The target was a GntR family transcriptional regulator from Bacillota: MEEQRVGSFRFLIDFSQPLYEQILNQVRSSIAKGEIEMGSKMPSVRDLAQELRMNPNTVMRAYQELERDGLTEKRRGLGTYVTSSSERIASFREQLAMTYIDQFLGQMSSLGLSWEDVQQYIRNRQDGDHEEGGEKA

The starting binder was an antibody Fv, with VH and VL each numbered sequentially: VH: QVQLQETGGGLVQPGASMKLSCKASGFTSTQALIYWVRQRPGQGLEWVAWIFENVPMGDYNDKVKGRATITRDTSSNTAYLQMSSLTSEDTAVYYCARMDWNSDYWGQGTTVTVSS VL: DIVLTQTPLTLPVSPGQRATISCRASQSLTDDEDNLLQWYQQKPGQPPKLLVYWGDELASGVPARFSGSGSGTDFTLTIHPVEPEDFATYFCQQIGADGFTFGGGTKLEIK

Structure prediction before any mutation:
């Protein structure tokens, strides 16, 4: 893992693993957490590709996905900018949460667990942090 | 030393399928992409399809979309181009090329001839 | 789709002189001052070789007599002075999100 700084972004990169997903997920996280100022300019394709030693098409595809997320906006000829909309960032968080829930439930289903089974496991984890009074059925 | 080697060319009948291979060796990174470029006799260069070396993501020229499939095998550092419904317009030298952040590298090409 | 138009199709030139090859794109290849255009040299029976990337950066081992310039829709490869080994076909290539379109080529010939 190597720390790389490009513009306002800091990346922890494992160059032995695919860069596309690392860049995409770390940018998503930085924007969603407010670590990158809304409305700020993303690094140019050239700058990011050179600093991270990645194919320019990899950068362009990552930027396209960020735009599809609603986290960035392409301004023709001027580059890519982080959205100024807190509503879009909130919408992205909701969509990502639903995606993770769908993936989680898919994995549970492949283990033979019903929705009710999964709900019970989740309740057991919550109750495990705090003892509730009396026996429950 | 670095090398890209295409294999799988040859003579094929119209309507048949082909599968070309591009093996990358000696490179210190898998962060590039592999793309196929063909050159018909006496003509220029035409990109066919591309794929990332280490992510199952790629795309196709509209001229081959629907009858081409590009895949990769990360364990062998090999990319594959499969095309079906071949016509005489597919007769060409097929190059694979590896595009990185500051360079590209090309194989020597493999010839596909589609004849009746 | 992006179309790249190269001119001239054939460029006769004498060794020692300047060669200028043009590539015009159907839409801008400049994004945030990044020029997403490359130049290649191809000799008969050989694969293409990269000469210039990002519009104006020389690839490793390419002699300084080659230079790339331009922005937007208009790009130029200049060879000065032309040497005997430079007689070949030259292609521009865009590296944008719409694939990897090549220009039609310019054949540099001895005059």
């Amino acid at each position: 893992m190597e720390e790389q700084r490009v513009g306002s972004f800091r990346f922890l990169i494992d160059f032995s693993q695919p860069l596309y997903e690392q860049i995409l997920n770390q940018v998503r996280s930085s924007i969603a957490k407010g670590e990158i100022e809304m409305g700020s300019k993303m690094p140019s394709v050239r700058d990011l590709a050179q600093e991270l030693r990645m194919n320019p098409n990899t950068v362009m595809r990552a930027y396209q996905e960020l735009e599809r997320d609603g986290l960035t906006e392409k301004r023709r000829g001027l580059g890519t900018y982080v959205t100024s909309s807190s509503e879009r960032i909130a919408s992205f968080r909701e969509q990502l949460a639903m995606t993770y829930i769908d993936q989680f439930l898919g994995q549970m289903s492949s283990l033979g667990l019903s929705w009710e089974d999964v709900q019970q496991y989740i309740r057991n984890r919550q109750d495990g942090d705090h003892e509730e009074g009396g026996e429950k059925a | 030393q670095v090398q890209l080697q295409e294999t799988g060319g040859g003579l094929v009948q119209p309507g048949a399928s082909m599968k070309l291979s591009c093996k990358a060796s000696g490179f210190t990174s898998t962060q590039a992409l592999i793309y196929w470029v063909r050159q018909r006799p006496g003509q220029g260069l035409e990109w066919v399809a591309w794929i990332f070396e280490n992510v199952p993501m790629g795309d196709y020229n509209d001229k081959v979309k629907g009858r081409a499939t590009i895949t990769r095998d990360t364990s062998s550092n090999t990319a594959y181009l499969q095309m079906s419904s071949l016509t005489s317009e597919d007769t060409a030298v097929y190059y694979c090329a590896r595009m990185d952040w500051n360079s590209d590298y090309w194989g020597q090409g493999t010839t596909v001839t589609v004849s009746s | 789709d992006i179309v790249l138009t190269q001119t001239p199709l054939t460029l006769p030139v004498s060794p020692g002189q300047r060669a200028t090859i043009s590539c015009r794109a159907s839409q801008s290849l400049t994004d945030d001052e990044d020029n997403l255009l490359q130049w290649y040299q191809q000799k008969p029976g050989q694969p293409p070789k990269l000469l210039v990337y990002w519009g104006d950066e020389l690839a490793s081992g390419v002699p300084a007599r080659f230079s790339g310039s331009g922005s937007g829709t208009d790009f130029t490869l200049t060879i000065h002075p032309v040497e005997p080994e430079d007689f070949a076909t030259y292609f521009c290539q865009q590296i944008g999100a719409d694939g990897f379109t090549f220009g039609g080529g310019t054949k540099l010939e001895i005059k």

Nothing was measured in a lab: the structures were predicted, and each effect was judged from the computed interface.

The first candidate combined VL W54H and VL F100Y. In the starting design, the tryptophan lay against target V45, R46 and P56, and the phenylalanine against target N57. Predicted affinity decreased, so the starting design remained the parent sequence. The variant could not be placed reliably on the target. Histidine may have covered too little of the tryptophan's patch, though the tyrosine could also have contributed.

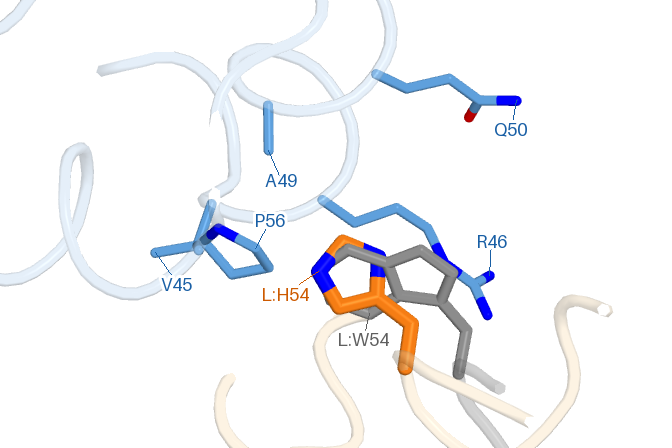
VL W54H beside target V45, R46, Q50 and P56, with the old side chain in gray, the new one in orange and target residues in blue. The close-ups each come from a single predicted structure, whose polar contacts are dashed; the discussion ignores those that don't recur across predictions.

Next came VL D34E with VL G96T. The aspartate had hydrogen-bonded to target S44 and the backbone of V45 and R46, while the glycine only grazed target M60. The pair was predicted to destabilize the complex severely and was dropped. No trustworthy structure emerged. Backbone hydrogen bonds demand precise spacing, so glutamate may have been too long despite its matching charge, or threonine may have strained its own loop.

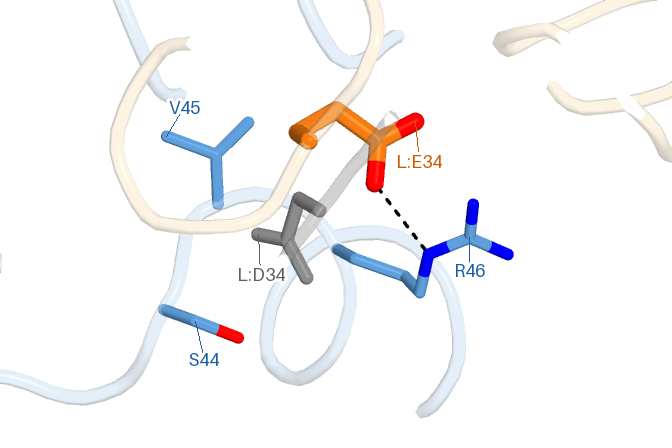
VL D34E next to target S44, V45 and R46.

VH W101I and VL I95T altered the third binding loop of each chain. The tryptophan had rested on target Q50, R53 and M54, and the isoleucine's backbone had hydrogen-bonded to target N57. This candidate was predicted to bind much more weakly and was discarded. Its placement was uncertain, but one plausible cost was trading a broad ring, able to span several target side chains, for a compact branched group.

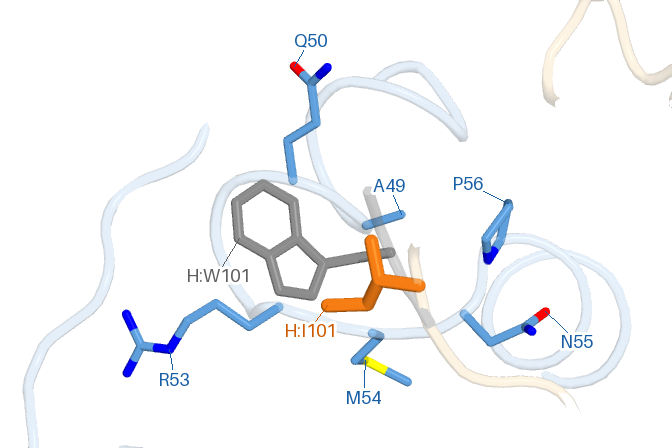
VH W101I with target Q50, R53, M54 and their neighbors.

Another candidate paired VH M57L with VL A97P. The methionine had leaned on target Y20, and the alanine had scarcely reached target N57. Predicted affinity increased, and both swaps entered the parent sequence. Leucine kept the Y20 contact, while proline met target M60 and Q64. Nearby, VL I95 gained contact with target P56, and the VL G96 backbone bonded to target N57. Proline may have stiffened its loop while adding nonpolar surface against the target helix, although neither swap was tested alone.

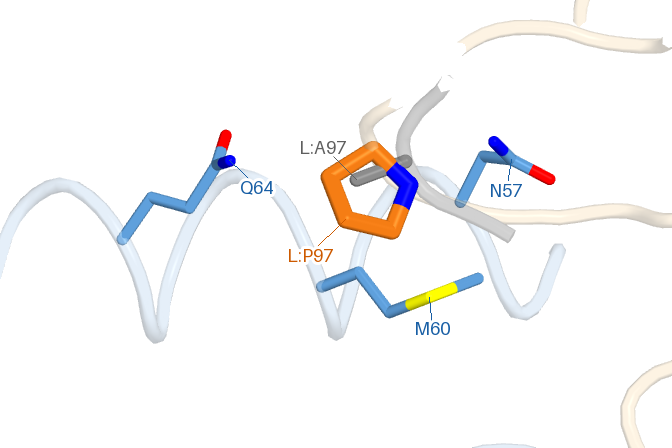
VL A97P alongside target N57, M60 and Q64.

VH N54K and VL D56R each introduced a positive charge. The asparagine had sat against target P18, and the aspartate at the fringe of target R46. Together they were expected to hurt badly, and neither was kept. There was no dependable structure to inspect, but an arginine close to target R46 could have turned a mild attraction into repulsion. The lysine's share was unknown.

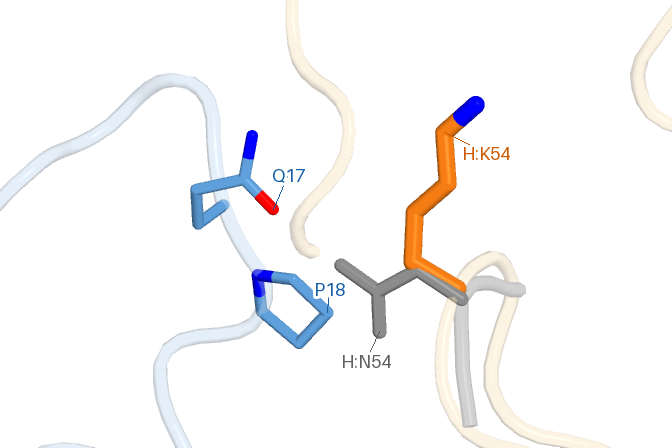
VH N54K near target Q17 and P18.

VH Q31R was then tried with VL P97R. The glutamine had hydrogen-bonded to the backbone of target F15, Q17 and L19, and the proline had covered target M60 and Q64. Predicted affinity fell steeply, leaving the parent sequence unchanged. The new contacts could not be established. Arginine may have been too long for the glutamine's niche, a poor replacement for proline's rigid ring, or both.

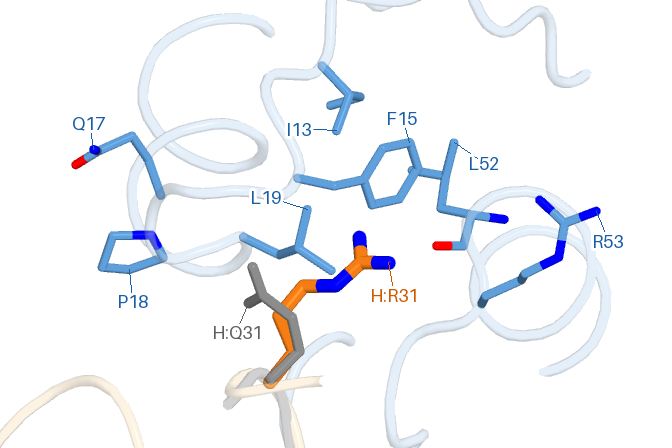
VH Q31R laid onto the earlier design's pose, near target F15, Q17, L19 and R53.

VL D31S and VL D32G removed neighboring acidic side chains. D31 had formed a salt bridge with target K74, and D32 had paired with target K41 while nestling against target S44, L78 and G79. The swaps were predicted to destabilize the complex and were set aside. Serine still hydrogen-bonded to K74, but glycine kept only a backbone bond to target G77. Although VL E33 took over the K41 salt bridge, VL D34 lost its bond to target S44, and VH M99 its bond to target N55. The loop apparently compensated only in part.

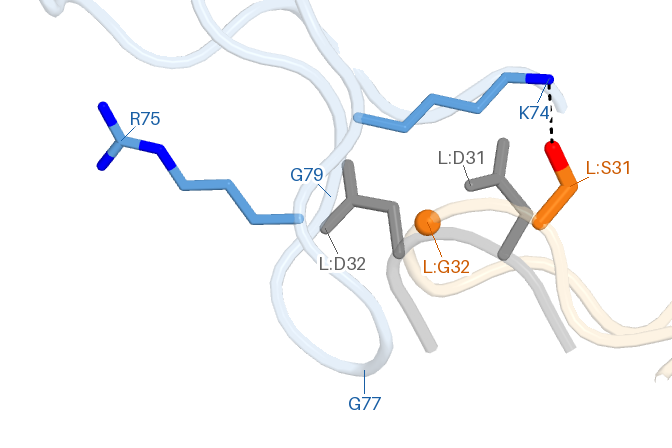
VL D31S and D32G near target K74, G77 and G79, with the old binder laid onto the new pose.

The next pair was VH L57I and VL D56E, where the leucine had touched target Y20 and the aspartate had just brushed target R46. Predicted affinity was essentially unchanged, and the parent sequence stood. Isoleucine maintained the Y20 contact, and the longer glutamate formed a salt bridge with R46. That bridge may have added little because VL E57 already paired with the same arginine, or the swaps may have offset each other.

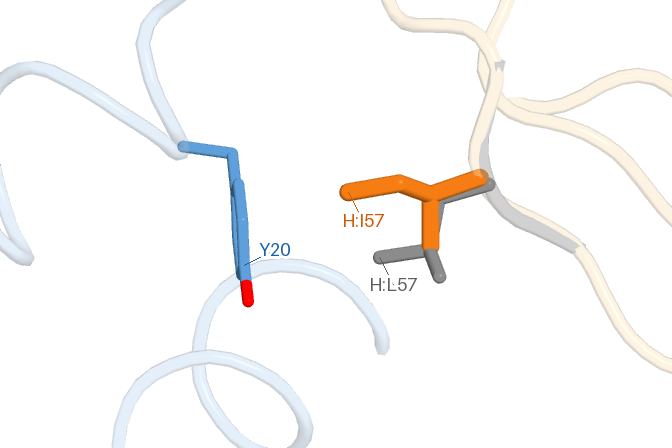
VH L57I beside target Y20.

VH Q31L, made alone, replaced the glutamine that bonded to the target backbone at F15, Q17 and L19 and also lay against L19. It was predicted to bind far more weakly and was not retained. No reliable arrangement was found, but here the cost belonged to a single swap. Leucine is similar in size to glutamine and has no side-chain hydrogen-bonding groups, suggesting that this stretch of target backbone needed a polar partner.

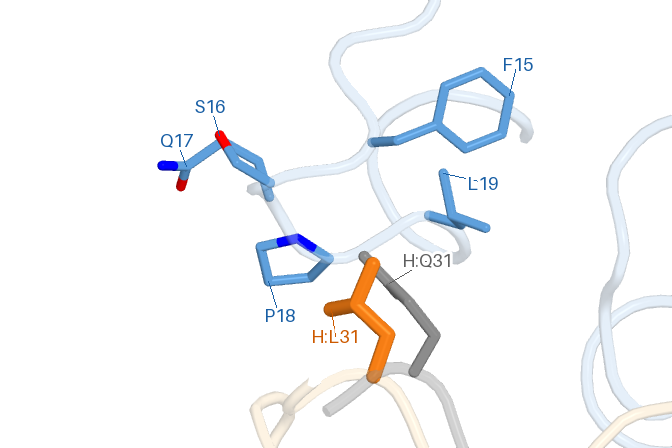
VH Q31L beside the target segment from F15 to L19.

VH D100E lengthened an aspartate that had made only glancing contact with target R53, N55 and P56. The swap was expected to hurt and was left out. Glutamate merely skimmed N55, while VL D31 gained a hydrogen bond to the backbone of target G79. These contacts did not explain the decline.

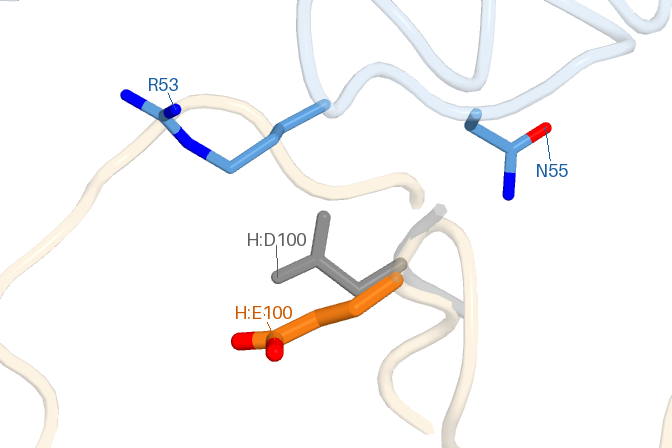
VH D100E near target R53 and N55.

VH W101S came with VL T30H. The tryptophan had spanned target Q50, R53 and M54, whereas the threonine had hardly met target G77. A large drop in predicted affinity ruled the pair out, and its binding geometry was unresolved. Both candidates that shrank VH W101 had now fared very poorly, pointing to a need for the large ring, though each carried a second swap.

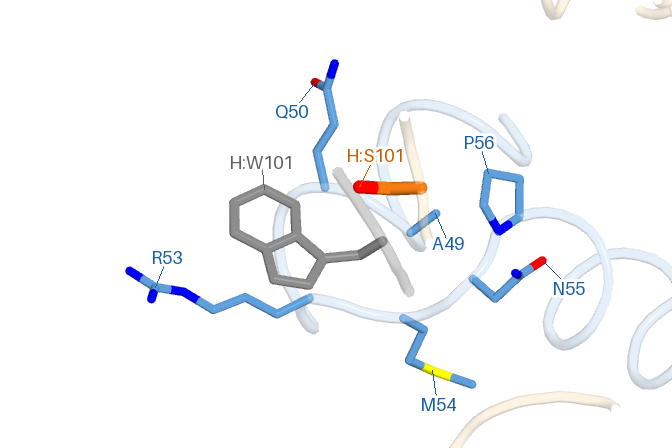
VH W101S facing target Q50, R53, M54 and nearby residues.

VH Q31N and VH F52H were made together. The glutamine had bonded to the backbone of target F15, Q17 and L19, and the phenylalanine had contacted target Y20, T58 and R61. This candidate was predicted to bind more tightly and became the parent sequence. Asparagine kept only the L19 interactions, including the backbone bond, and histidine only the T58 contact. Meanwhile, VH V55 reached target Y20, and the VH G58 backbone bonded to target R61. Unlike leucine or arginine, asparagine preserved the amide, and the smaller ring may have let its loop settle differently. Neither swap could be credited separately.

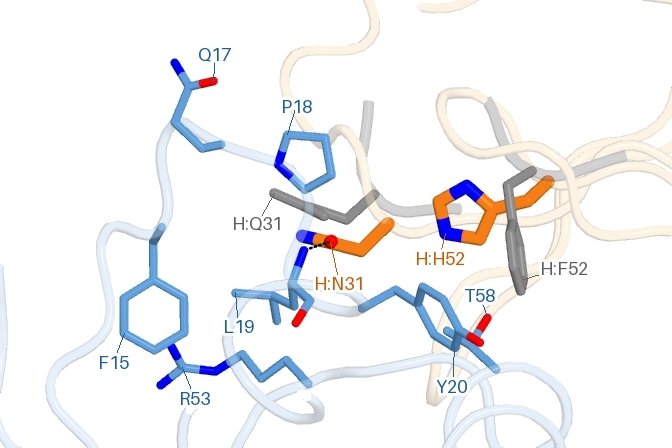
VH Q31N and F52H with target F15, Q17, L19, Y20 and T58.

VH G58T added a side chain where glycine had been bonding to target R61 through its backbone. The swap was predicted to stabilize the complex and was carried forward. Threonine preserved that bond, while target N57 gained a contact with VH W50 and a hydrogen bond from the VL I95 backbone. The benefit was probably indirect, with the branched side chain restricting a flexible backbone and helping position its neighbors.

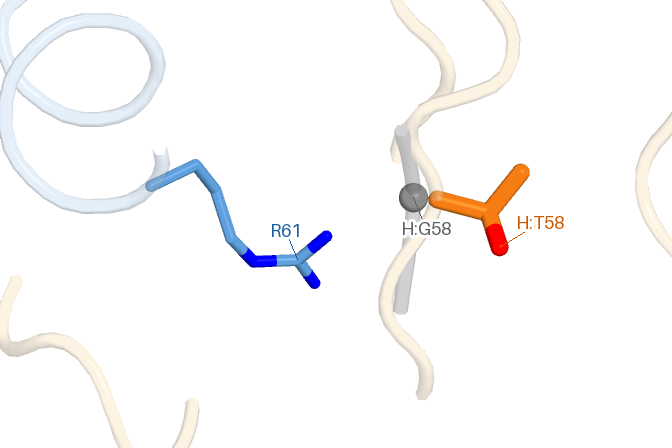
VH G58T next to target R61.

VL D32S and VL I95P followed. The aspartate had held the salt bridge to target K41 and fitted against target G77 to G79, while the isoleucine had engaged target P56 and N57. Predicted affinity decreased sharply, and both swaps were dropped. Serine offered hydrogen bonds to target K41 and the L78 backbone, and proline kept the N57 bond but touched target M60 instead of P56. Target R46 also lost its salt bridge to VL D56 and its backbone bond to VL D34, which formed a salt bridge with it instead. Lost charge pairing at K41 and shifted loops were both plausible causes.

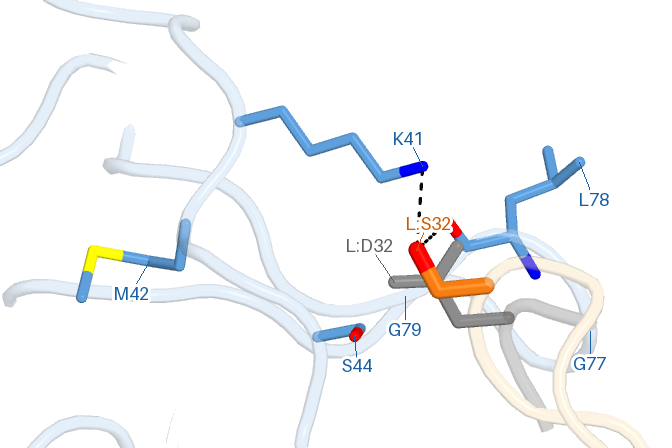
VL D32S among target K41, S44, G77, L78 and G79.

In the candidate with VH D59N and VL F100M, the aspartate being replaced had only a marginal contact with target R61, and the phenylalanine lay against target N57. The pair was expected to make little difference and was not adopted. Asparagine stayed at the edge of R61, methionine only grazed N57, and the VL I95 backbone bond to N57 disappeared. Neither the charge nor the ring seemed essential in this setting.

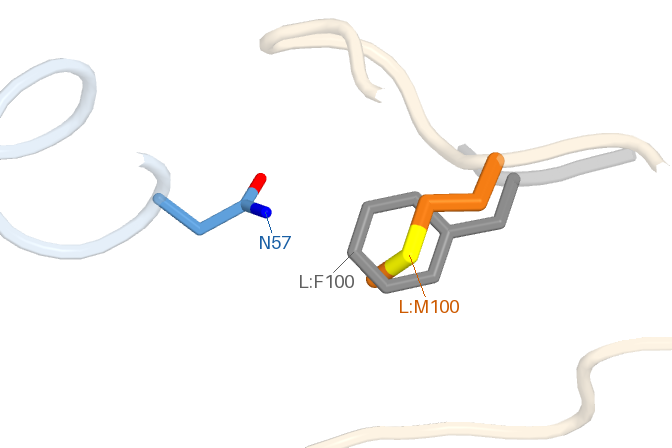
VL F100M beside target N57.

VH T58G restored the original glycine, alongside VL A59E. The threonine's backbone had bonded to target R61, while the alanine had no consistent target contact. This combination was predicted to bind more weakly, so the threonine stayed. Glycine only brushed R61, and VH L57 lost contact with it too. VL L36 and D56 also let go of target M60 and R46, respectively, although backbone bonds formed elsewhere. This fitted the idea that threonine steadied the region, though the glutamate may have contributed.

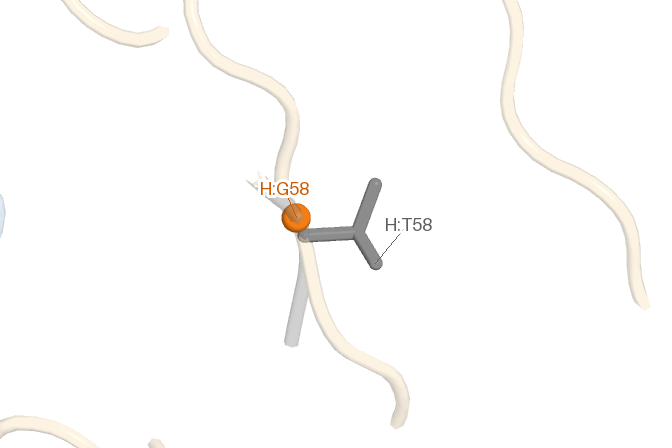
VH T58G, with no target residue close enough to be drawn.

VH V55F and VH L57S changed a valine that touched target P18 and Y20 and a leucine that touched target Y20 and R61. They were predicted to destabilize the complex and were not kept. Phenylalanine contacted target Y20 and T58 but left P18, and serine hydrogen-bonded to R61 but left Y20. The VH T58 backbone bond to R61 was among the other losses. The new polar contacts probably could not replace the close nonpolar fit around target P18 and Y20.

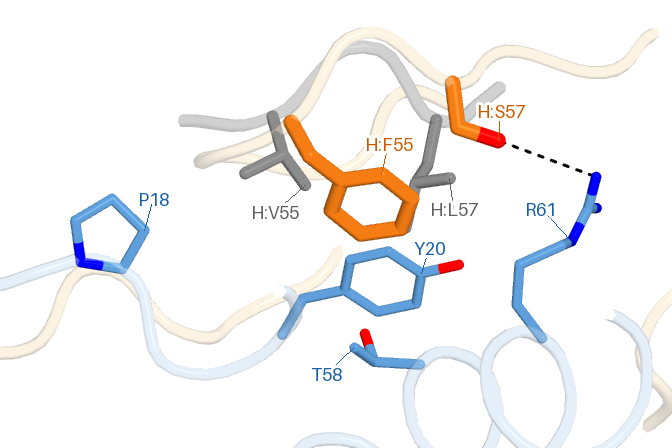
VH V55F and L57S with target P18, Y20, T58 and R61.

The best design overall carried VH Q31N, F52H, M57L and G58T together with VL A97P. Its interface was modelled with confidence, and it was predicted to bind far more tightly than the starting design.

Its sequence was: VH: QVQLQETGGGLVQPGASMKLSCKASGFTSTNALIYWVRQRPGQGLEWVAWIHENVPLTDYNDKVKGRATITRDTSSNTAYLQMSSLTSEDTAVYYCARMDWNSDYWGQGTTVTVSS VL: DIVLTQTPLTLPVSPGQRATISCRASQSLTDDEDNLLQWYQQKPGQPPKLLVYWGDELASGVPARFSGSGSGTDFTLTIHPVEPEDFATYFCQQIGPDGFTFGGGTKLEIK

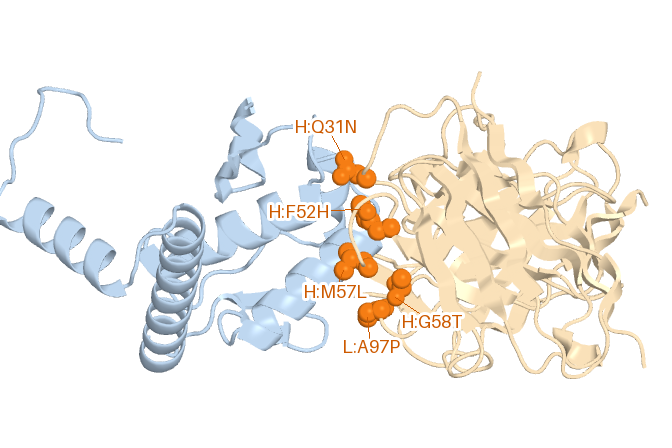
The whole final complex, with the target in pale blue, the binder in pale orange and side chains that differ from the start as orange spheres.

Across these candidates, the predictions favored an acidic VL surface facing the target's basic residues: VL D31 at K74, VL D32 at K41, and VL D34, D56 and E57 around R46. They also favored broad rings, with VL W54 over target V45, R46 and P56, and VH W101 over target Q50, R53 and M54. Most of this evidence came from paired swaps, so the individual assignments remained inferences.

Elsewhere, the preferred binder offered an amide at VH 31 for the target L19 backbone, modest aliphatic side chains at VH 55 and 57 around target Y20, and threonine over glycine at VH 58, near target R61. VH H52 against target T58, and VL I95 and P97 along the target helix from P56 to M60, completed the favored set. VH D59 and VL F100 appeared more forgiving.

The predictions argued against shrinking the tryptophans, stripping the VL loop of its aspartates, adding positive charge near target R46, or putting leucine or arginine at VH 31. Even extending aspartate to glutamate depended on location: it was tolerated in a pair at VL 56, but disfavored alone at VH 100 and strongly disfavored in a pair at VL 34.